Target, a bacterial carboxymuconolactone decarboxylase family protein: MHEHLPDIYVSFRDRFGAVAAQQDALASAVDAAGPLDAKTTRLVKLGIAVGAQAEGAVRSNVRKALDAGATVAEIEQVILLGLTTRGFPAVVAAWQWMNDVVGERR

Starting antibody Fv: VH: QVQLQESGPGLVKPSETLSLTCAVSGHSIDIFSSLGWIRQPPGRGLEWIGSIYYGGTTRTNPSLKSRATISVDTSKNQFSLKLNSVTAADTAVYYCARHKPGSRAFGYWGQGTLVTVSS VL: DIQLTQSPSFLSASVGDRVTIICRASQGIELQLAWYQQKPGKAPKLLIYAASSLESGVPSRFSGSGSGTEFTLTISSLQPEDFATYYCQQGWNFPLTFGQGTKVEIK

In silico complex, binder last:
């Protein structure tokens, strides 16, 4: 379990352990299905999360992108790509969530 | 049942190109296959050389400094490794392998072939 | 590059013993770890993938656990045929890398 997961997600995984295990297996298989490296994979997943306006997924994928060697500038560019695909409110929200994560790691 | 068999010269002179072929039997190499080469110097650990996806996309170990080329011939159900400009450090048992579907683990391995680089 | 360090490098045990081998990654690799068994003169054989998933045909005395940076292979009751060298391998990022190996000898 990652120390950064919200308590509700930890509780869900504990409650539905077998489901969580299958979800983990699926995630592993998806990440390994092709030649994308870890950094590229996390930046793409971040873009998907920005488009979905999914706060938890944005925060999670910002952390994972940083761990995979992405820079804050690269992460910001991914968020900004939402301007022409999703719109200004989604981008500003994602940018705030990114800044929260970057602030926590200082 | 998938089987892999390496073939190629067991002795290669320094500065020449090491060429190996892996024949795959039991299943066709298809768009869902990813295949790789791993080597093991005598008495040493395992080193990933590279992997290839259908359509020619490859990832190779940067430690080999672009000397490695991996290719696939679906009509012969084979894939190949060429390693240029070999030295004694390239002496190893060479394995071909297939990635487990949906994984970067190697589920199927050939028996291995020793390649010695010597004058 | 992600370095994998196995401990111990060598281990001597009796038939029936519980054996534990540790693999530590130089950075987080989530669940992208595999374990292999290699006998002298043979190719490696996949035992465990995705940290804890048992490969088909592998005896249930083998199990894997861990996530992130620390992973464990356990043999619950060592058998004579388990004399081998064991390797971990990460699949999280390229280049794919292996641990240095753990040689298990049976007393």
């Amino acid at each position: 379990m990652h120390e950064h997961l919200p308590d509700i997600y930890v509780s869900f995984r504990d409650r539905f352990g077998a489901v969580a295990a299958q979800q983990d297996a699926l995630a592993s298989a998806v990440d390994a299905a092709g030649p994308l490296d870890a950094k590229t994979t996390r930046l793409v997943k971040l873009g998907i999360a920005v488009g979905a306006q999914a706060e938890g997924a944005v925060r999670s994928n910002v952390r994972k992108a940083l761990d995979a060697g992405a820079t804050v500038a690269e992460i910001e560019q991914v968020i900004l790509l939402g301007l022409t695909t999703r719109g200004f409110p989604a981008v500003v929200a994602a940018w705030q969530w990114m800044n929260d994560v970057v602030g926590e790691r200082r | 049942q998938v089987q892999l068999q390496e073939s190629g010269p067991g002795l290669v002179k320094p500065s020449e190109t090491l060429s190996l072929t892996c024949a795959v039997s039991g299943h066709s190499i298809d768009i869902f296959s990813s295949l790789g080469w791993i080597r093991q110097p005598p008495g040493r650990g395992l080193e990933w050389i590279g992997s290839i996806y259908y359509g020619g996309t490859t990832r190779t170990n940067p430690s080999l400094k672009s000397r490695a080329t991996i290719s696939v011939d679906t009509s012969k159900n084979q894939f190949s490794l060429k390693l240029n400009s070999v030295t004694a450090a390239d002496t190893a048992v060479y394995y071909c392998a297939r990635h487990k579907p949906g994984s970067r683990a190697f589920g199927y391995w050939g028996q291995g072939t020793l390649v010695t680089v010597s004058s | 590059d992600i370095q994998l360090t196995q401990s111990p490098s060598f281990l001597s045990a009796s038939v029936g013993d519980r054996v534990t081998i540790i693999c530590r990654a130089s950075q987080g690799i989530e669940l992208q770890l595999a374990w292999y068994q290699q006998k002298p003169g043979k190719a490696p054989k996949l035992l465990i993938y995705a940290a804890s998933s048992l490969e088909s045909g592998v005896p249930s005395r083998f199990s894997g656990s861990g996530s992130g940076t620390e992973f464990t292979l356990t043999i619950s009751s060592l058998q004579p045929e388990d004399f081998a060298t064991y390797y971990c391998q990460q699949g999280w990022n390229f280049p794919l890398t292996f641990g240095q190996g753990t040689k298990v000898e049976i007393k």

The site centers on the target's G34–D37 loop and the helical residues on either side. Binder residues carry H: or L: for the heavy or light chain, target residues have no prefix, and numbering is sequential along each chain. All structures and binding effects are predictions from modelled interfaces, not measurements. Each variant is compared with the template, the best design up to that point.

## Variant 1: L:F94Y

L:F94, in CDR-L3, packs against P35 and D37. Against the template, the L:F94Y variant loses on predicted affinity and is dropped. It has no reliable pose, so its contacts are unknown. The added hydroxyl may crowd the loop or be costly to bury.

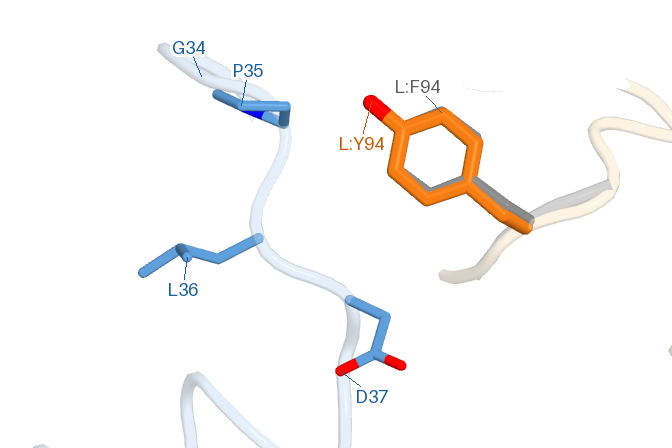
L:F94Y beside G34–D37, with the old side chain in gray, the new one in orange and target residues in blue. Only one of the repeated predictions is pictured each time, with dashes for its possible hydrogen bonds; some don't hold up in repeat predictions, and the text doesn't count them.

## Variant 2: L:W92Y

L:W92, also in CDR-L3, rests on A38 and A68. Once the binder acquires L:W92Y, the complex is predicted to be more stable, and this variant becomes the template. Tyrosine keeps only the A38 contact. The smaller ring may fit more comfortably, but the contacts alone do not explain the gain.

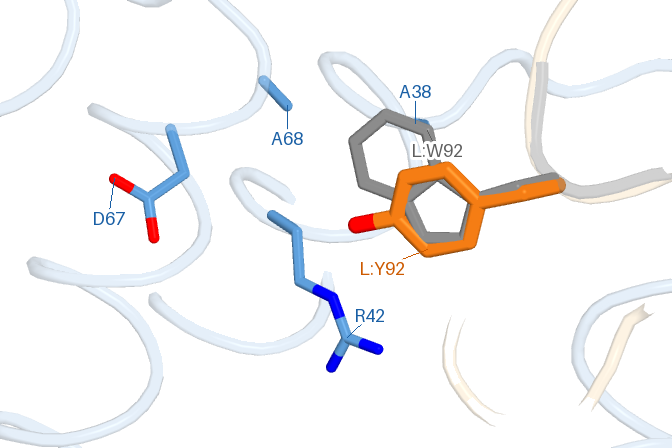
L:W92Y with A38, R42, D67 and A68.

## Variant 3: H:R104F

H:R104, in CDR-H3, hydrogen-bonds to the backbone of D31, G34 and L36 and packs against A32. Relative to the template, H:R104F seems to strongly disfavor complex formation in the model and is discarded. No dependable pose emerges. Phenylalanine cannot donate hydrogen bonds, so it probably forfeits an anchor on the carbonyls where the helix ends.

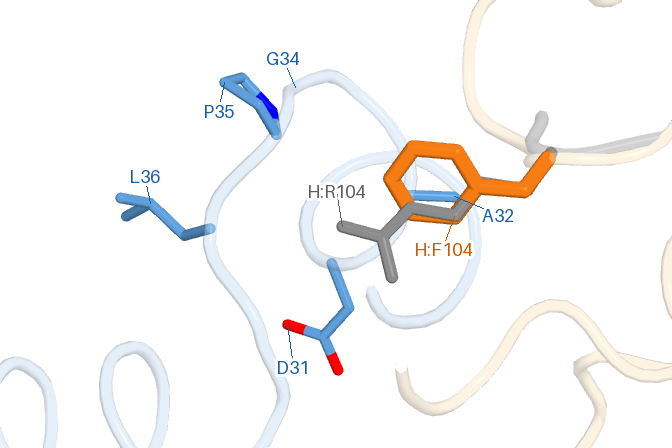
H:R104F laid onto the template's pose, with D31, A32, G34, P35 and L36.

## Variant 4: H:Y53L/L:F94L

H:Y53, in CDR-H2, lies against G34 and P35, while L:F94 covers P35 and D37. Per the model, H:Y53L/L:F94L probably lowers affinity sharply, and the template stays. The variant cannot be placed with confidence. Branched leucines may match the loop less well than flat rings, although the two effects cannot be separated.

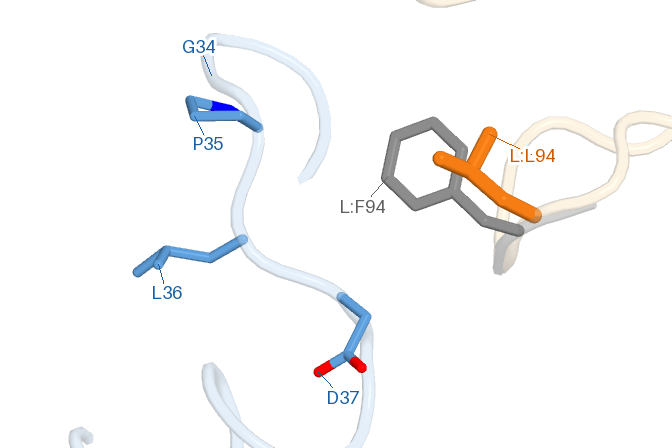
L:F94L with G34–D37.

## Variant 5: L:L31P/L:N93W

L:L31, in CDR-L1, touches D24. L:N93, in CDR-L3, packs on A38 and hydrogen-bonds to its backbone. The L:L31P/L:N93W variant loses heavily to the template on predicted affinity and is set aside. Its pose is uncertain. Proline could distort CDR-L1, and tryptophan could be too bulky to preserve the bond to A38.

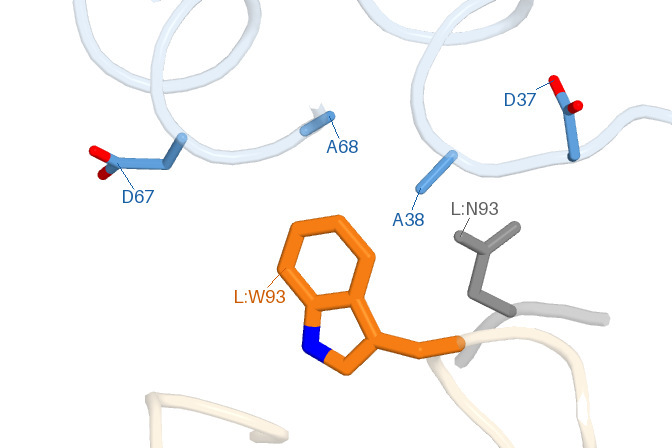
L:N93W with D37, A38, D67 and A68.

## Variant 6: H:G102F

H:G102, in CDR-H3, only grazes S28, A29 and A32. With H:G102F, the complex is expected to be more stable, and the mutation is carried forward. The new ring packs against A29 and A33. Small alanine side chains leave an accessible nonpolar patch, which phenylalanine probably buries where glycine could not.

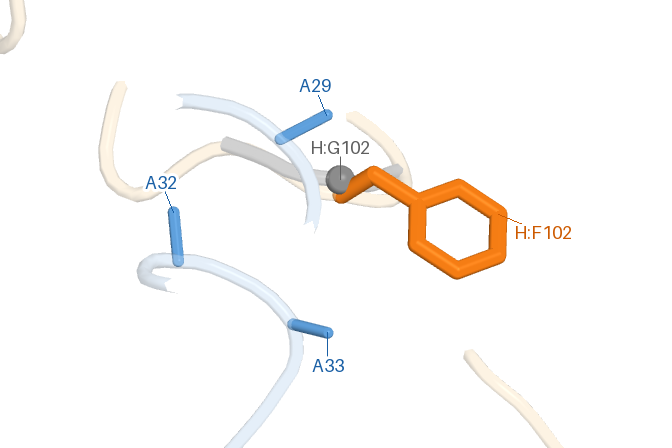
H:G102F with A29, A32 and A33.

## Variant 7: H:Y53F/L:L31A

In this template, H:Y53 packs on G34 and P35, and L:L31 on D24 and S28. H:Y53F/L:L31A appears to disfavor complex formation in the model and is not kept. H:F53 retains the loop contacts, but L:A31 scarcely reaches S28, and neighboring L:Q32 loses a hydrogen bond to that serine. This points toward a looser CDR-L1, without isolating the cause.

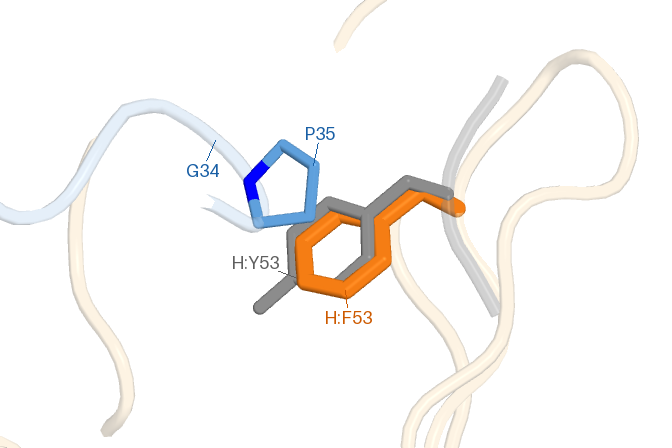
H:Y53F with G34 and P35.

## Variant 8: H:R59K/L:Q32N

H:R59, in CDR-H2, packs on P35 and hydrogen-bonds to its backbone. L:Q32, in CDR-L1, bonds to both the backbone and side chain of S28. Per the model, H:R59K/L:Q32N probably leaves affinity about the same, so the template is retained. Lysine reproduces the arginine's contacts, while the shorter asparagine keeps only the bond to the S28 side chain. These conservative changes apparently preserve enough of the polar network.

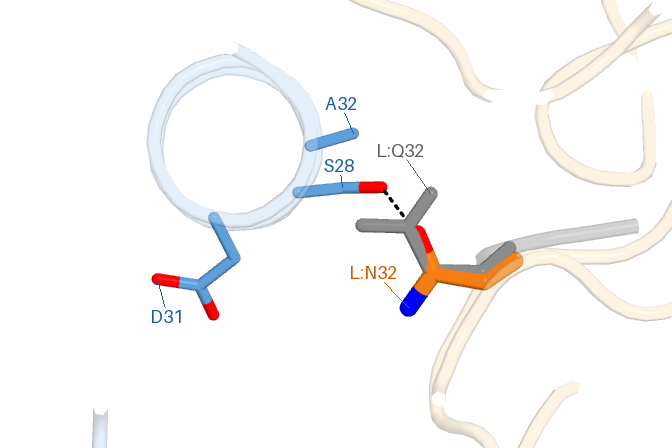
L:Q32N with S28, D31 and A32.

## Variant 9: H:A105G/L:F94N

H:A105, in CDR-H3, has no persistent target contact, whereas L:F94 packs against P35 and D37. Against the template, H:A105G/L:F94N loses by a wide margin on predicted affinity and is dropped. No trustworthy pose is found. Asparagine removes the nonpolar ring, and glycine may loosen the loop next to H:R104; either could contribute.

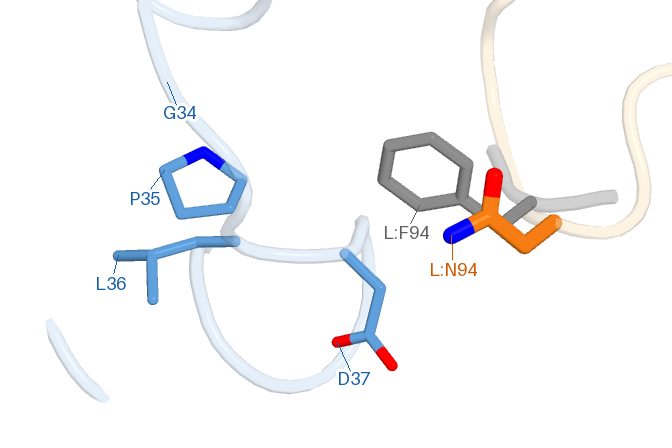
L:F94N with G34–D37.

## Variant 10: H:Y53M/H:T57R

Both CDR-H2 residues touch P35, and H:Y53 also covers G34. If the binder acquires H:Y53M/H:T57R, the complex is predicted to be much less stable, so the template stands. Methionine keeps P35 but loses G34, and arginine only brushes P35. The long, flexible side chains probably fit this turn less closely than a ring and a compact threonine.

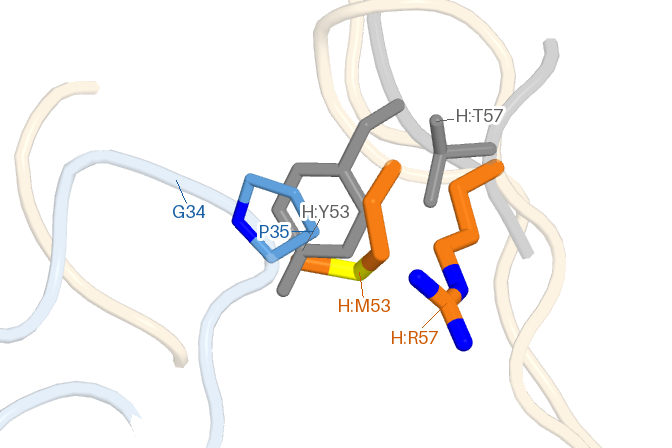
H:Y53M/H:T57R with G34 and P35.

## Variant 11: H:I31F/L:Q32L

H:I31, in CDR-H1, makes no lasting target contact, while L:Q32 hydrogen-bonds to S28. Relative to the template, H:I31F/L:Q32L seems to favor complex formation in the model, and both mutations are adopted. H:F31 still has no steady contact, but L:L32 packs against S28 and A32. Nearby, L:E30 and the L:L31 backbone gain hydrogen bonds to S28, and L:L31 gains packing on A25. CDR-L1 may sit more snugly on the helix, though an indirect contribution from H:I31F cannot be excluded.

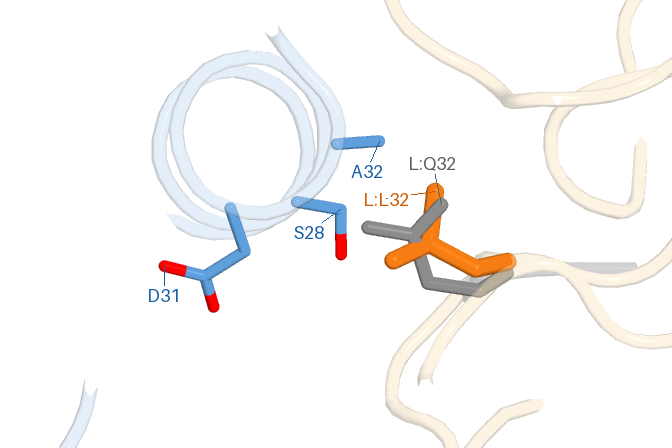
L:Q32L with S28, D31 and A32.

## Variant 12: L:N93D

L:N93 packs on A38 and hydrogen-bonds to its backbone. According to the model, L:N93D probably has little effect on affinity, and it is not adopted. The similarly shaped aspartate keeps both interactions but places a negative charge near D37. Any repulsion appears to be small or offset.

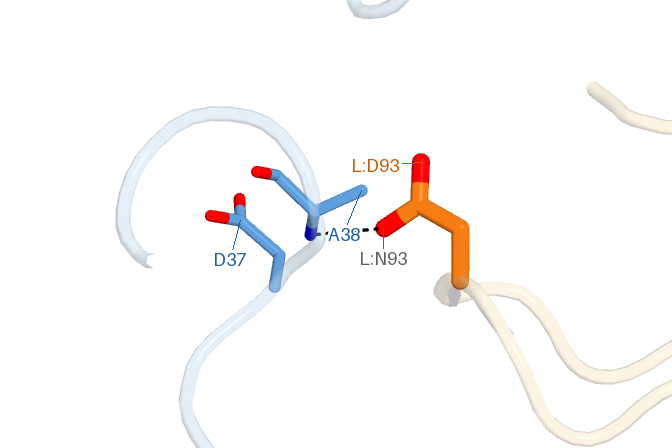
L:N93D with D37 and A38.

## Variant 13: L:F94P

L:F94 still spans P35 and D37. The L:F94P variant loses to the template on predicted affinity and is discarded. Proline touches D37 but not P35. Together with the tyrosine result, this suggests that the position needs the reach of an aromatic ring without a polar tip.

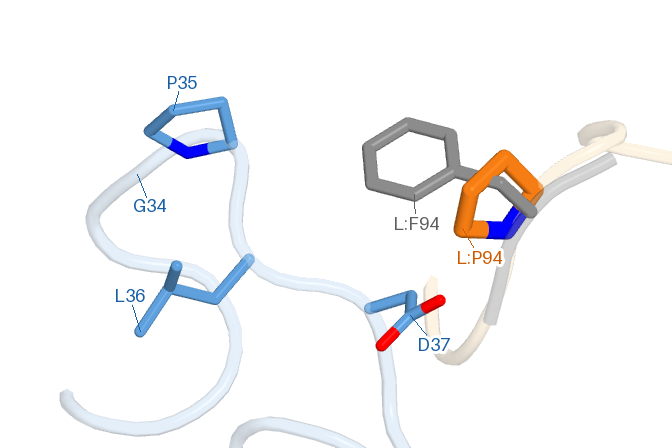
L:F94P with G34–D37.

## Variant 14: H:Y53F

H:Y53 packs against G34 and P35. With H:Y53F alone, the complex is expected to be about as stable as before, and the template is unchanged. Phenylalanine makes the same contacts, so the hydroxyl seems dispensable here. This also implicates L:L31A in the loss seen in variant 7, although that template was different.

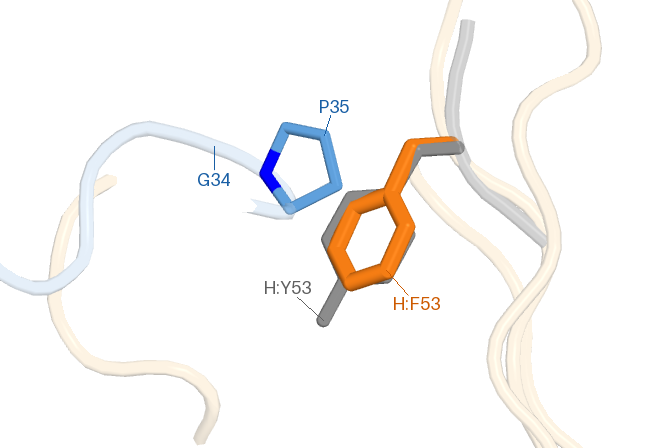
H:Y53F with G34 and P35.

## Variant 15: H:T57Y

H:T57 rests against P35. Relative to the template, H:T57Y appears to disfavor complex formation in the model and is not kept. Tyrosine makes no steady target contact. Like arginine earlier, it may be too large to settle where threonine fits.

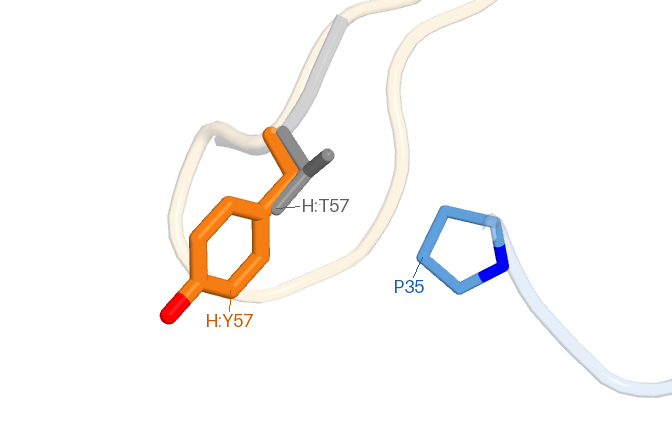
H:T57Y with P35.

## Final design

The best design is variant 11, which carries H:I31F/H:G102F/L:Q32L/L:W92Y. Its predicted binding is far better than that of the starting Fv, and its interface is modelled with moderate confidence.

Final sequence: VH: QVQLQESGPGLVKPSETLSLTCAVSGHSIDFFSSLGWIRQPPGRGLEWIGSIYYGGTTRTNPSLKSRATISVDTSKNQFSLKLNSVTAADTAVYYCARHKPFSRAFGYWGQGTLVTVSS VL: DIQLTQSPSFLSASVGDRVTIICRASQGIELLLAWYQQKPGKAPKLLIYAASSLESGVPSRFSGSGSGTEFTLTISSLQPEDFATYYCQQGYNFPLTFGQGTKVEIK

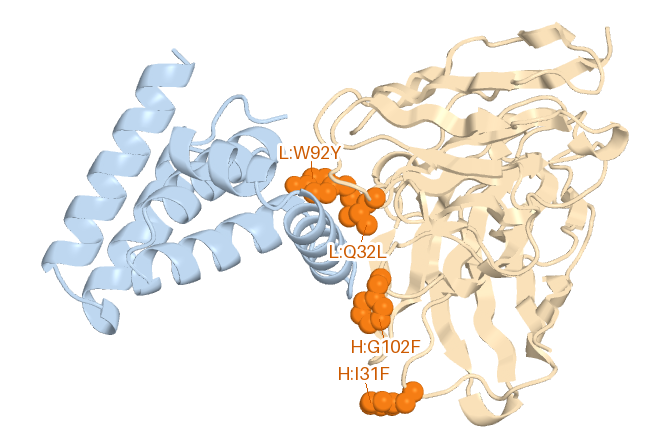
The whole final complex, with the target in pale blue, the binder in pale orange and side chains that differ from the start as orange spheres.

## What the predictions favor

At the G34–D37 loop, the predictions favor backbone hydrogen bonds surrounded by close packing. H:R104 bonds to D31, G34 and L36, and H:59 needs a long donor for P35, with arginine or apparently lysine serving. Around P35, the preferred side chains are tyrosine or phenylalanine at H:53, compact threonine at H:57 and phenylalanine at L:94.

The alanine-rich helix suits nonpolar side chains: phenylalanine at H:102 over A29 and A33, and probably leucines at L:31 and L:32. L:E30 adds a salt bridge to R42 and a hydrogen bond to S28, despite lying near D31. At A38, tyrosine is preferred to tryptophan at L:92, and either asparagine or aspartate fits L:93.

The changes to avoid are removing the hydrogen-bond donors of H:R104, enlarging H:T57 and replacing L:F94, even with tyrosine. Losing the ring at H:53, putting alanine or proline at L:31 and putting tryptophan at L:93 also look unfavorable, though that evidence comes only from paired mutations.